Student: The surface in question is a helical patch on the HRDC domain-containing protein from Mucilaginibacter, where greasy side chains sit among charged ones. A nanobody covers it. These are the starting sequences, numbered straight along each chain.
Target: KALNARPNEEFFQLLLVWREARAAENGVMPNMLLSEQTAATIAEKLPGTLKALSGIKGVGAQKANQHGPELIAMIRVYQQELLGIDTEQGSLF
Starting nanobody: QVQLVETGGGLVQPGGSLRLSCTASGFTFSDYYTTWYRQAPGKQRELVAVISSGTNAANYTDSVRGRFTISRDNTKNMVYLQMNSLKPEDTAVYYCNVVSSASWGQGTQVTVSS

Folding the sequences together gives this model.
Amino acid sequence: KALNARPNEEFFQLLLVWREARAAENGVMPNMLLSEQTAATIAEKLPGTLKALSGIKGVGAQKANQHGPELIAMIRVYQQELLGIDTEQGSLF
Amino acid sequence: QVQLVETGGGLVQPGGSLRLSCTASGFTFSDYYTTWYRQAPGKQRELVAVISSGTNAANYTDSVRGRFTISRDNTKNMVYLQMNSLKPEDTAVYYCNVVSSASWGQGTQVTVSS
């Protein structure tokens, strides 16, 4: 049930379009790059480091090394948006 | 069809500054997380900076934090990278893109040399 009530839905959708682009660039199917289940877990946990990212089931060291810097930067920007909105509107990370 | 054009590169001495510009056809930058990447000879393309689609929140790779600033001008559909305190290690071809695109421009060469 938790996978159907995911936090950070906008970021989850961003991951889906990101995986389409990176999959096309790499010549693979999107699910082979990042499954929907793994994308949902990333959106739930918002890992802020490569170590944290590589610890998510479905990512592993190779994907973390190849795509992690971009994913981490996207996550940090999304969290900054939440903090900026939250700081101006009353919550924080 | 998406086309990306990077401009503003050049030869500059260490400590100098450059401002890169990016234009696109076929989409509007403000709808996307927009990025700058760079690629030095013999190395993989690496992320430099990202800016959000809505609030201009930005993040940077550690090696450029505090020296580079990504920004966007939605009225001109342009994205910029202001590069200050340039170092020889910043020498690379710089590319702009959005996180949802696999299309790349030709990039713009930045060379930092004394």
């Amino acid at each position: 049930k938790a996978l159907n009530a995911r936090p950070n839905e906008e970021f989850f959708q961003l991951l889906l379009v990101w995986r389409e682009a990176r999959a096309a660039e790499n010549g693979v199917m999107p699910n082979m790059l990042l499954s929907e289940q793994t994308a949902a877990t990333i959106a739930e946990k918002l890992p802020g480091t490569l170590k944290a990212l590589s610890g998510i089931k479905g990512v592993g060291a190779q994907k973390a090394n190849q795509h992690g810097p971009e994913l981490i930067a996207m996550i940090r920007v999304y969290q900054q948006e939440l903090l900026g909105i939250d700081t101006e509107q009353g919550s924080l990370f | 069809q998406v086309q990306l054009v990077e401009t503003g590169g050049g030869l500059v001495q260490p400590g100098g500054s450059l401002r890169l510009s990016c234009t696109a056809s076929g989409f509007t930058f403000s709808d996307y997380y927009t990025t700058w990447y760079r690629q030095a000879p013999g190395k993989q393309r690496e992320l430099v900076a990202v800016i959000s689609s809505g609030t201009n929140a930005a993040n940077y790779t550690d090696s450029v934090r505090g020296r580079f600033t990504i920004s966007r001008d939605n009225t001109k559909n342009m994205v910029y990278l202001q590069m200050n305190s340039l170092k020889p290690e910043d020498t690379a071809v710089y590319y702009c893109n959005v996180v949802s695109s696999a299309s790349w421009g030709q990039g713009t060469q930045v060379t930092v040399s004394s």
What does the binder meet there?

Tutor: The target offers a nonpolar strip, including Leu14, Val17, Met74 and Val77, edged by the acids Glu25, Glu70 and Glu81 and the bases Arg22 and Arg76. In the starting model, the binder's Tyr33, in CDR1, rests on Leu14, Met74 and Val77 and hydrogen-bonds to Glu81. CDR2 lies along Ala73, Arg76, Val77, Gln80 and Glu81, while CDR3 reaches Leu14, Val17, Ala21, Glu25 and Met74. The framework adds a salt bridge from Arg45 to Glu25. Structures and outcomes alike are computed, not measured: the effect of each sequence change is inferred from how a structure prediction model scores the interface.

Student: Start with CDR3. What happens with V99F, which puts a large aromatic ring where a compact valine was?

Tutor: That replacement brings a predicted loss, so the starting design remains the parent. Val99 sits against the target's Leu14 and Met74. With Phe99 the model never settles on a trustworthy placement, so new contacts can't be read. Perhaps the larger ring is hard to fit in a space that suits valine.

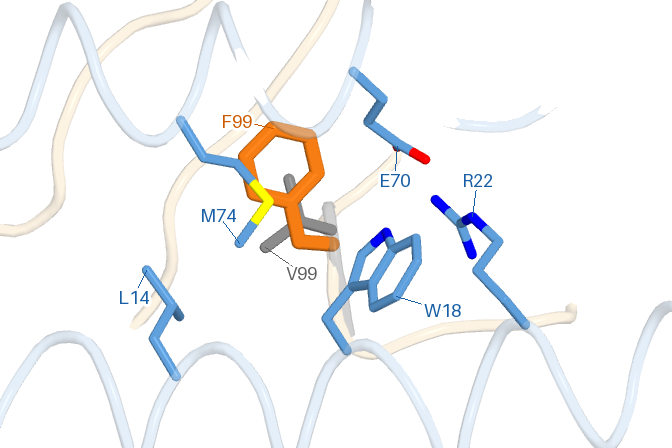
Close-up of V99F, with the old side chain gray, the new one orange and the target's Leu14, Trp18, Arg22, Glu70 and Met74 blue. Dashes in these pictures mark polar contacts in a single prediction; only those that persist from model to model count as bonds in the text.

Student: Two positions along in the same loop, what does S101W do?

Tutor: It scores below the parent, which is kept. Ser101 makes only slight contact with the target's Ala21 and Arg22. Trp101 has no reliable modelled position, so the contacts leave the loss unexplained.

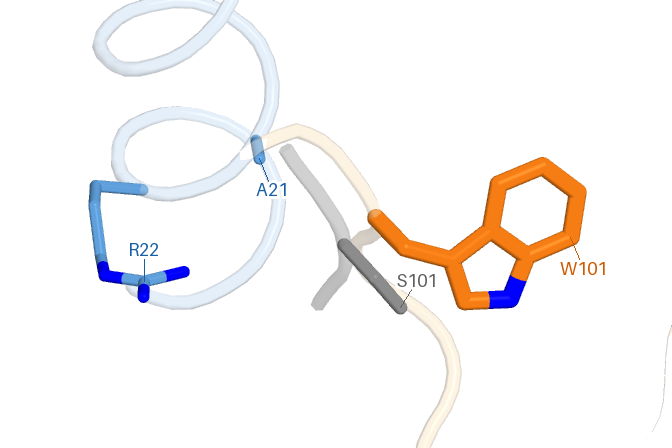
Close-up of S101W beside the target's Ala21 and Arg22.

Student: Now CDR2. N59W swaps a small polar side chain for a broad aromatic one. How does it fare?

Tutor: Computed binding goes up, and Trp59 is carried forward in the new parent. Asn59 touches only the target's Arg76; Trp59 covers both Ala73 and Arg76. Elsewhere, the binder's Arg65 is no longer close to Arg76, a pairing of like charges. The likely reason is that a large, flat aromatic surface buries more of this helix than asparagine can.

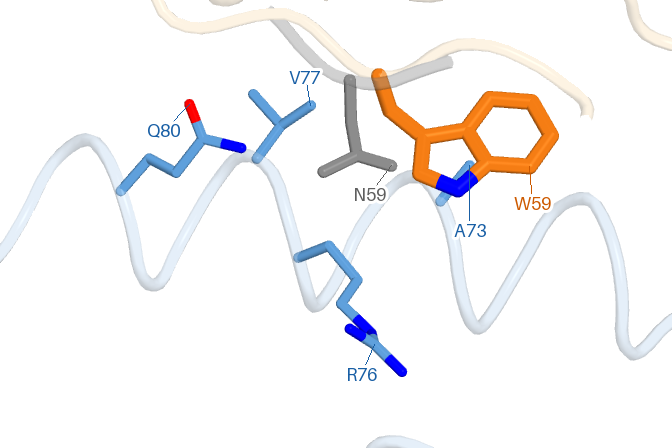
Close-up of N59W with the target's Ala73, Arg76, Val77 and Gln80.

Student: Also in CDR2, S52A removes a hydroxyl. What is the effect?

Tutor: The modelled interaction gets stronger, so Ala52 joins Trp59 in the parent. Ser52 lies against the target's Glu81 without hydrogen-bonding to it, and Ala52 keeps that contact. Nearby, the binder's Thr55 gains a hydrogen bond to Glu81 and Tyr60 reaches Glu88, though Tyr33 loses its packing against Glu81. Plausibly, little is lost with a hydroxyl that had no bonding partner on the target.

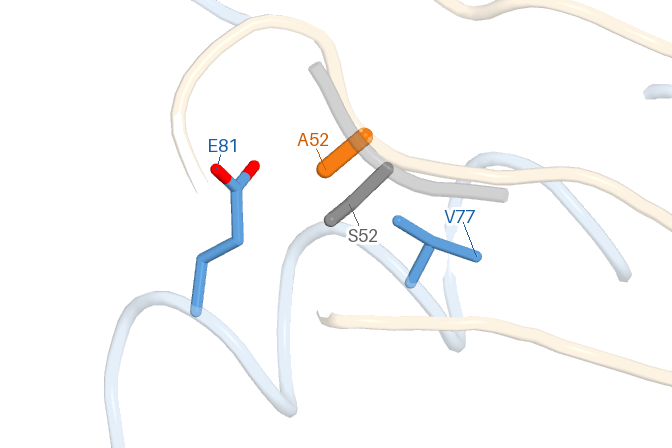
Close-up of S52A with the target's Val77 and Glu81.

Student: Next comes a pair: Y33N in CDR1 and A57I in CDR2. What do they do together?

Tutor: Together they cause a large predicted loss, and neither is kept. In the parent, Tyr33 lies on the target's Leu14, Met74, Val77 and Tyr78 and hydrogen-bonds to Glu81, while Ala57 touches Gln80. In the new model the whole nanobody sits differently: Asn33 hydrogen-bonds to Glu20, and Ile57 meets Gln13 and Leu14. Losing the tyrosine's aromatic surface may matter, but this design can't separate the two replacements.

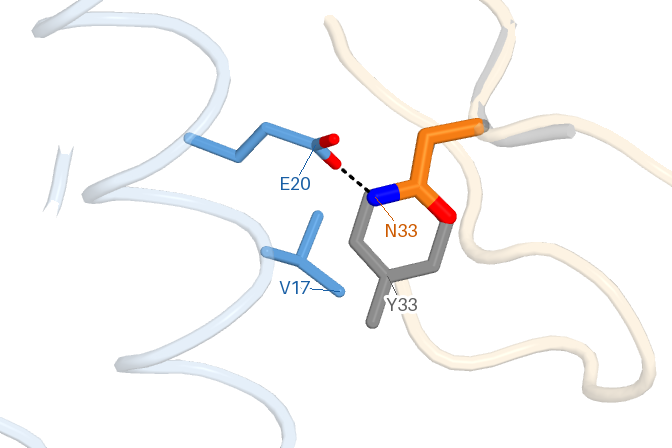
Close-up of Y33N, with the old binder laid onto the new pose and the target's Val17 and Glu20 drawn.

Student: Back to position 59. What if the tryptophan becomes a positively charged arginine, W59R?

Tutor: Predicted binding is far weaker, and Trp59 stays in the parent. Arg59 gives up Ala73 and comes close to Arg76, a like charge. It does gain contacts with Val77, Gly90, Ser91 and Leu92, plus hydrogen bonds to Gln80 and the backbone of Ser91. Repulsion from Arg76 probably contributes to the loss; a longer contact list evidently doesn't guarantee a better score.

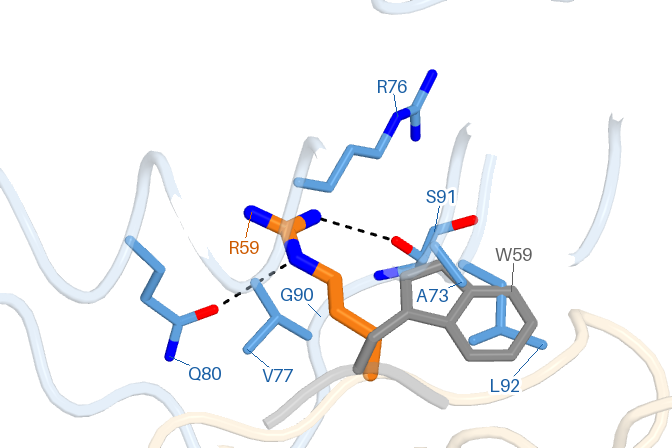
Close-up of W59R with the target's Ala73, Arg76, Val77, Gln80, Gly90, Ser91 and Leu92.

Student: And Y33D, which puts a negative charge in CDR1?

Tutor: It scores far below the parent, so Tyr33 is retained. The tyrosine's contacts with Leu14, Met74, Val77 and Tyr78 disappear, as does its hydrogen bond to Glu81. Asp33 instead sits near Glu81, negative beside negative. Lost nonpolar contact and charge repulsion together offer a reasonable explanation.

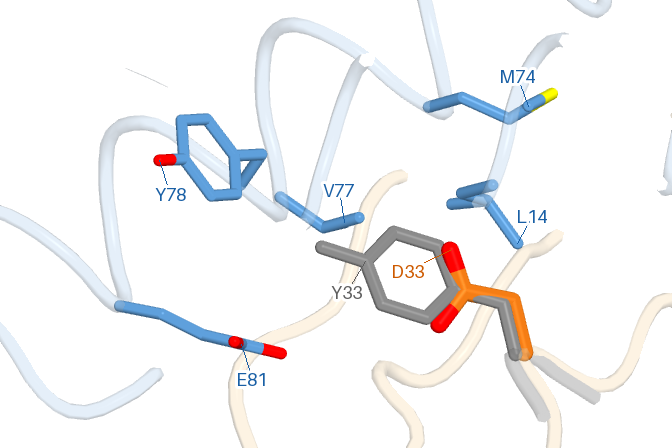
Close-up of Y33D with the target's Leu14, Met74, Val77, Tyr78 and Glu81.

Student: S101T is a gentler change in CDR3, adding just a methyl group. Does the prediction move?

Tutor: Yes, it shows a loss, and Ser101 stays. The backbone at 101 hydrogen-bonds to the target's Arg22 before and after. Around it, Val99 loses its own backbone hydrogen bond to Arg22, and Ala102 shifts from Ala21 to Ala24. These are small rearrangements, and they don't clearly account for the result.

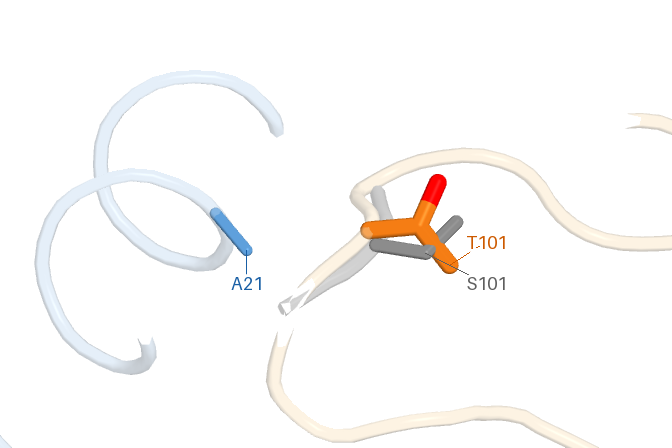
Close-up of S101T beside the target's Ala21.

Student: What about an aromatic with a hydroxyl at the same place, S101Y?

Tutor: Computed binding drops sharply, leaving the parent unchanged. Tyr101 keeps the backbone hydrogen bond to Arg22 but adds no steady side-chain contact. Meanwhile the binder's Tyr32 loses Val17, Tyr33 loses Tyr78, and Val99 loses its backbone hydrogen bond to Arg22. The bulky ring may disturb its neighbours without earning a contact of its own.

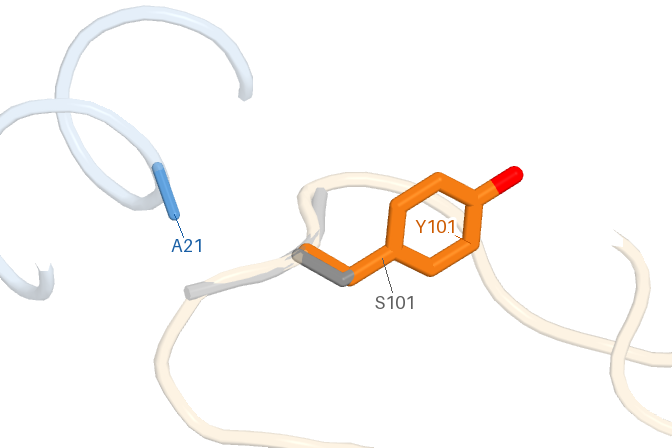
Close-up of S101Y beside the target's Ala21.

Student: Returning to CDR1, Y33S leaves a small, uncharged polar side chain. How does that compare?

Tutor: The modelled interaction becomes much weaker, and the parent keeps its tyrosine. Tyr33 had held Leu14, Met74, Val77 and Tyr78 as well as the hydrogen bond to Glu81. Ser33 gets no dependable placement, so its contacts are unknown. Still, serine is too small to replace that aromatic surface, which is a likely part of the loss.

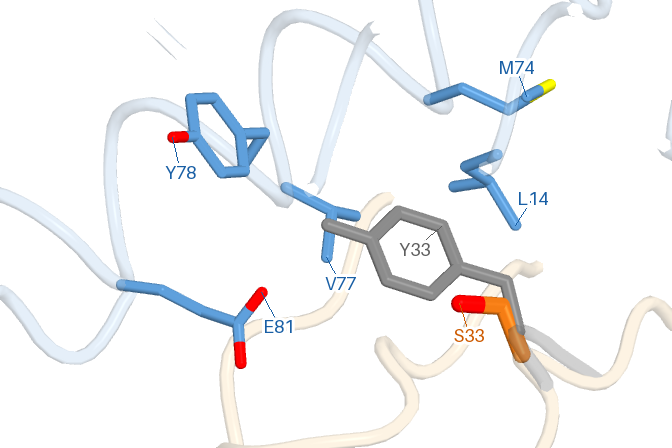
Close-up of Y33S laid onto the earlier design's pose, with the target's Leu14, Met74, Val77, Tyr78 and Glu81.

Student: Another pair: Y32H in CDR1 with S101I in CDR3. What is the verdict?

Tutor: This design scores above the parent, so His32 and Ile101 both carry forward, alongside Trp59 and Ala52. The contacts give a mixed picture. Tyr32 had touched the target's Val17, whereas His32 has no lasting contact; Ile101 only grazes Ala21, Arg22 and Glu25, without the former backbone hydrogen bond to Arg22. Elsewhere, the binder's Asn97 gains a hydrogen bond to Arg22, and Val99 trades Leu14 for Glu70. Nothing here shows which replacement helps, or whether both are needed.

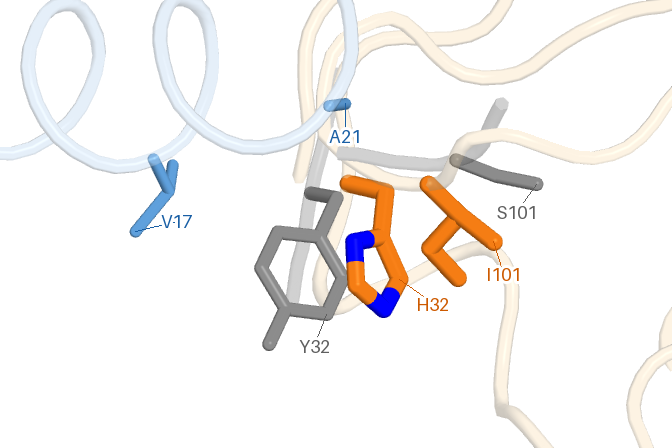
Close-up of S101I and Y32H with the target's Val17 and Ala21.

Student: D31N removes a negative charge at the neighbouring CDR1 position. Does it matter?

Tutor: It gives a predicted loss, and Asp31 stays. Neither Asp31 nor Asn31 has a lasting contact with the target, so the interface offers no explanation.

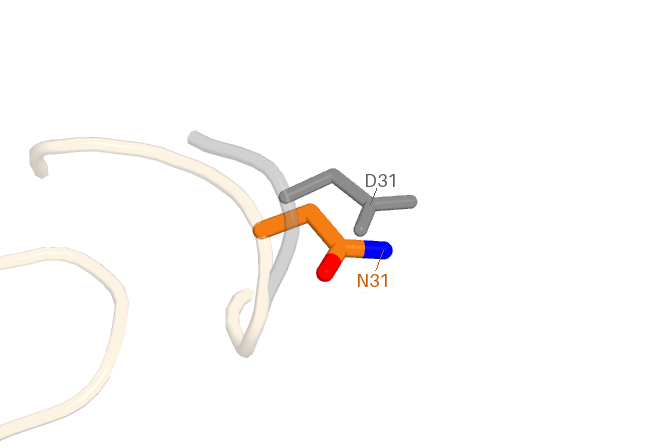
Close-up of D31N, where no target residue is near enough to be drawn.

Student: In CDR2, T55K puts a positive charge near the acidic Glu81. Where does that lead?

Tutor: To weaker predicted binding, so the parent keeps Thr55. The threonine both touches Glu81 and hydrogen-bonds to it. Lys55 keeps only a backbone hydrogen bond to Glu81, with no salt bridge in the model, and the binder's Tyr33 loses its own hydrogen bond to that residue. The opposite charge seems not to repay what the compact threonine provided.

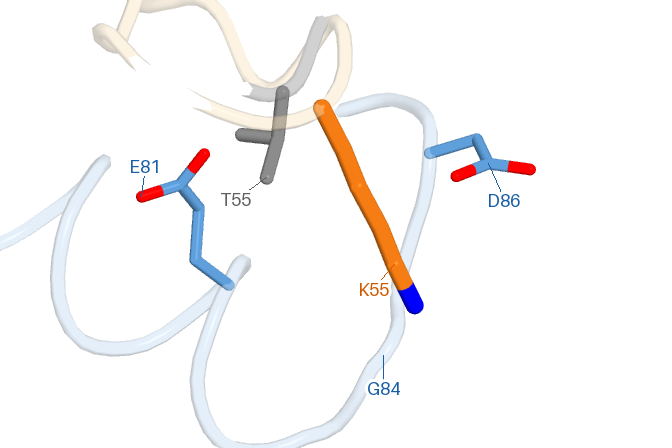
Close-up of T55K with the target's Glu81, Gly84 and Asp86.

Student: Consider Y33L in CDR1 together with A52P in CDR2. Is a greasy side chain enough at 33?

Tutor: The pair scores far below the parent, and both are dropped. Tyr33 had covered Leu14, Met74 and Val77 and hydrogen-bonded to Glu81, which Ala52 also touches. Neither Leu33 nor Pro52 is placed reliably. Leucine can't make the tyrosine's side-chain hydrogen bond, a possible factor, but the proline may be just as responsible.

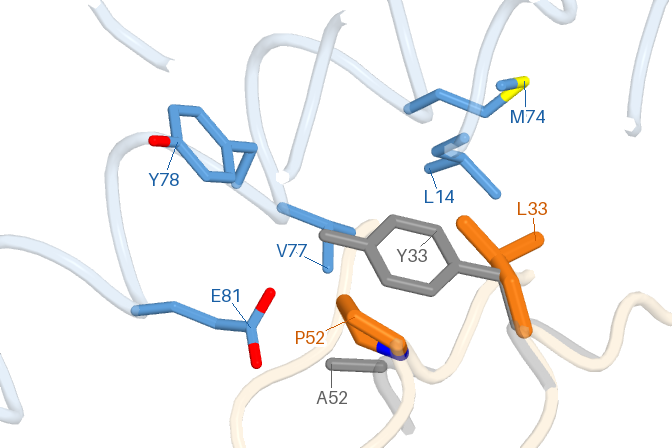
Close-up of Y33L and A52P laid onto the earlier design's pose, with the target's Leu14, Met74, Val77, Tyr78 and Glu81.

Student: What if D31N and T55K are combined?

Tutor: A large predicted loss follows, whereas each alone gives a plain one; the parent is unchanged. Asn31 still has no steady contact, and Lys55 merely brushes Glu81 and Ile85. Contacts also vanish elsewhere: Asn97 with Arg22, Val99 with Glu70, and Trp104's packing against Glu25. Losing threonine's hold on Glu81 probably contributes, while the part played by Asn31 remains unclear.

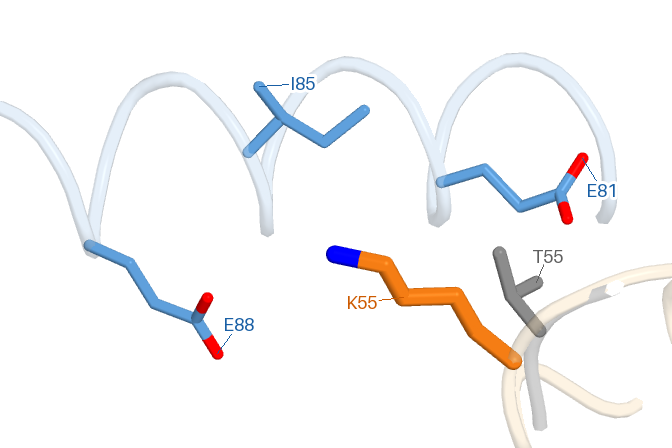
Close-up of T55K from the paired design, with the target's Glu81, Ile85 and Glu88.

Student: And A58S, which adds a small hydroxyl in CDR2?

Tutor: Predicted binding is essentially level with the parent, so Ala58 is kept. Residue 58 hydrogen-bonds to the target's Gln80 through its backbone, and that bond survives the replacement. This likely explains why the small side-chain change hardly registers.

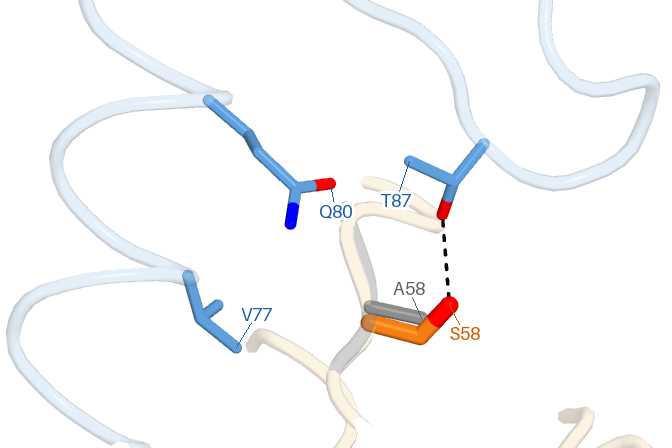
Close-up of A58S with the target's Val77, Gln80 and Thr87.

Student: Which design stands as the best overall?

Tutor: The parent carrying Y32H, S52A, N59W and S101I, whose predicted binding is far stronger than the starting design's.
Best design: QVQLVETGGGLVQPGGSLRLSCTASGFTFSDHYTTWYRQAPGKQRELVAVIASGTNAAWYTDSVRGRFTISRDNTKNMVYLQMNSLKPEDTAVYYCNVVSIASWGQGTQVTVSS

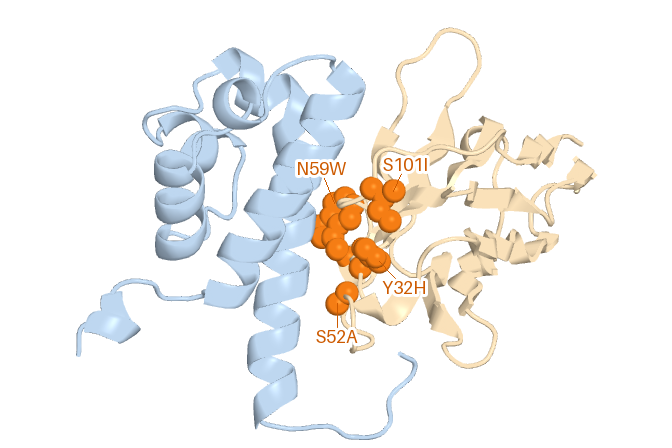
The whole final complex, with the target pale blue, the binder pale orange and the side chains that differ from the start shown as orange spheres.

Student: So what does this target want from a binder?

Tutor: Above all, the predictions favor tyrosine at 33, an aromatic that covers Leu14, Met74 and Val77 and also hydrogen-bonds to Glu81. Aspartate and serine each cost a great deal there; asparagine and leucine also appear in poor designs, but only alongside other replacements.

At 59, they favor tryptophan over Ala73 and Arg76, and disfavor arginine beside Arg76. Near Glu81, small alanine at 52 and threonine at 55 look best, with lysine at 55 a poor trade. Position 58 accepts alanine or serine while its backbone holds Gln80.

In CDR3, compact valine at 99 is preferred to phenylalanine. Position 101 is less clear: threonine, tryptophan and tyrosine all lose, while isoleucine gains only in company with histidine at 32, so neither deserves sole credit. Asp31 is worth keeping, though its contacts don't say why. Trp104, which meets Glu25, and Tyr37, which hydrogen-bonds to Glu70, also support the final interface, but no replacement tests them.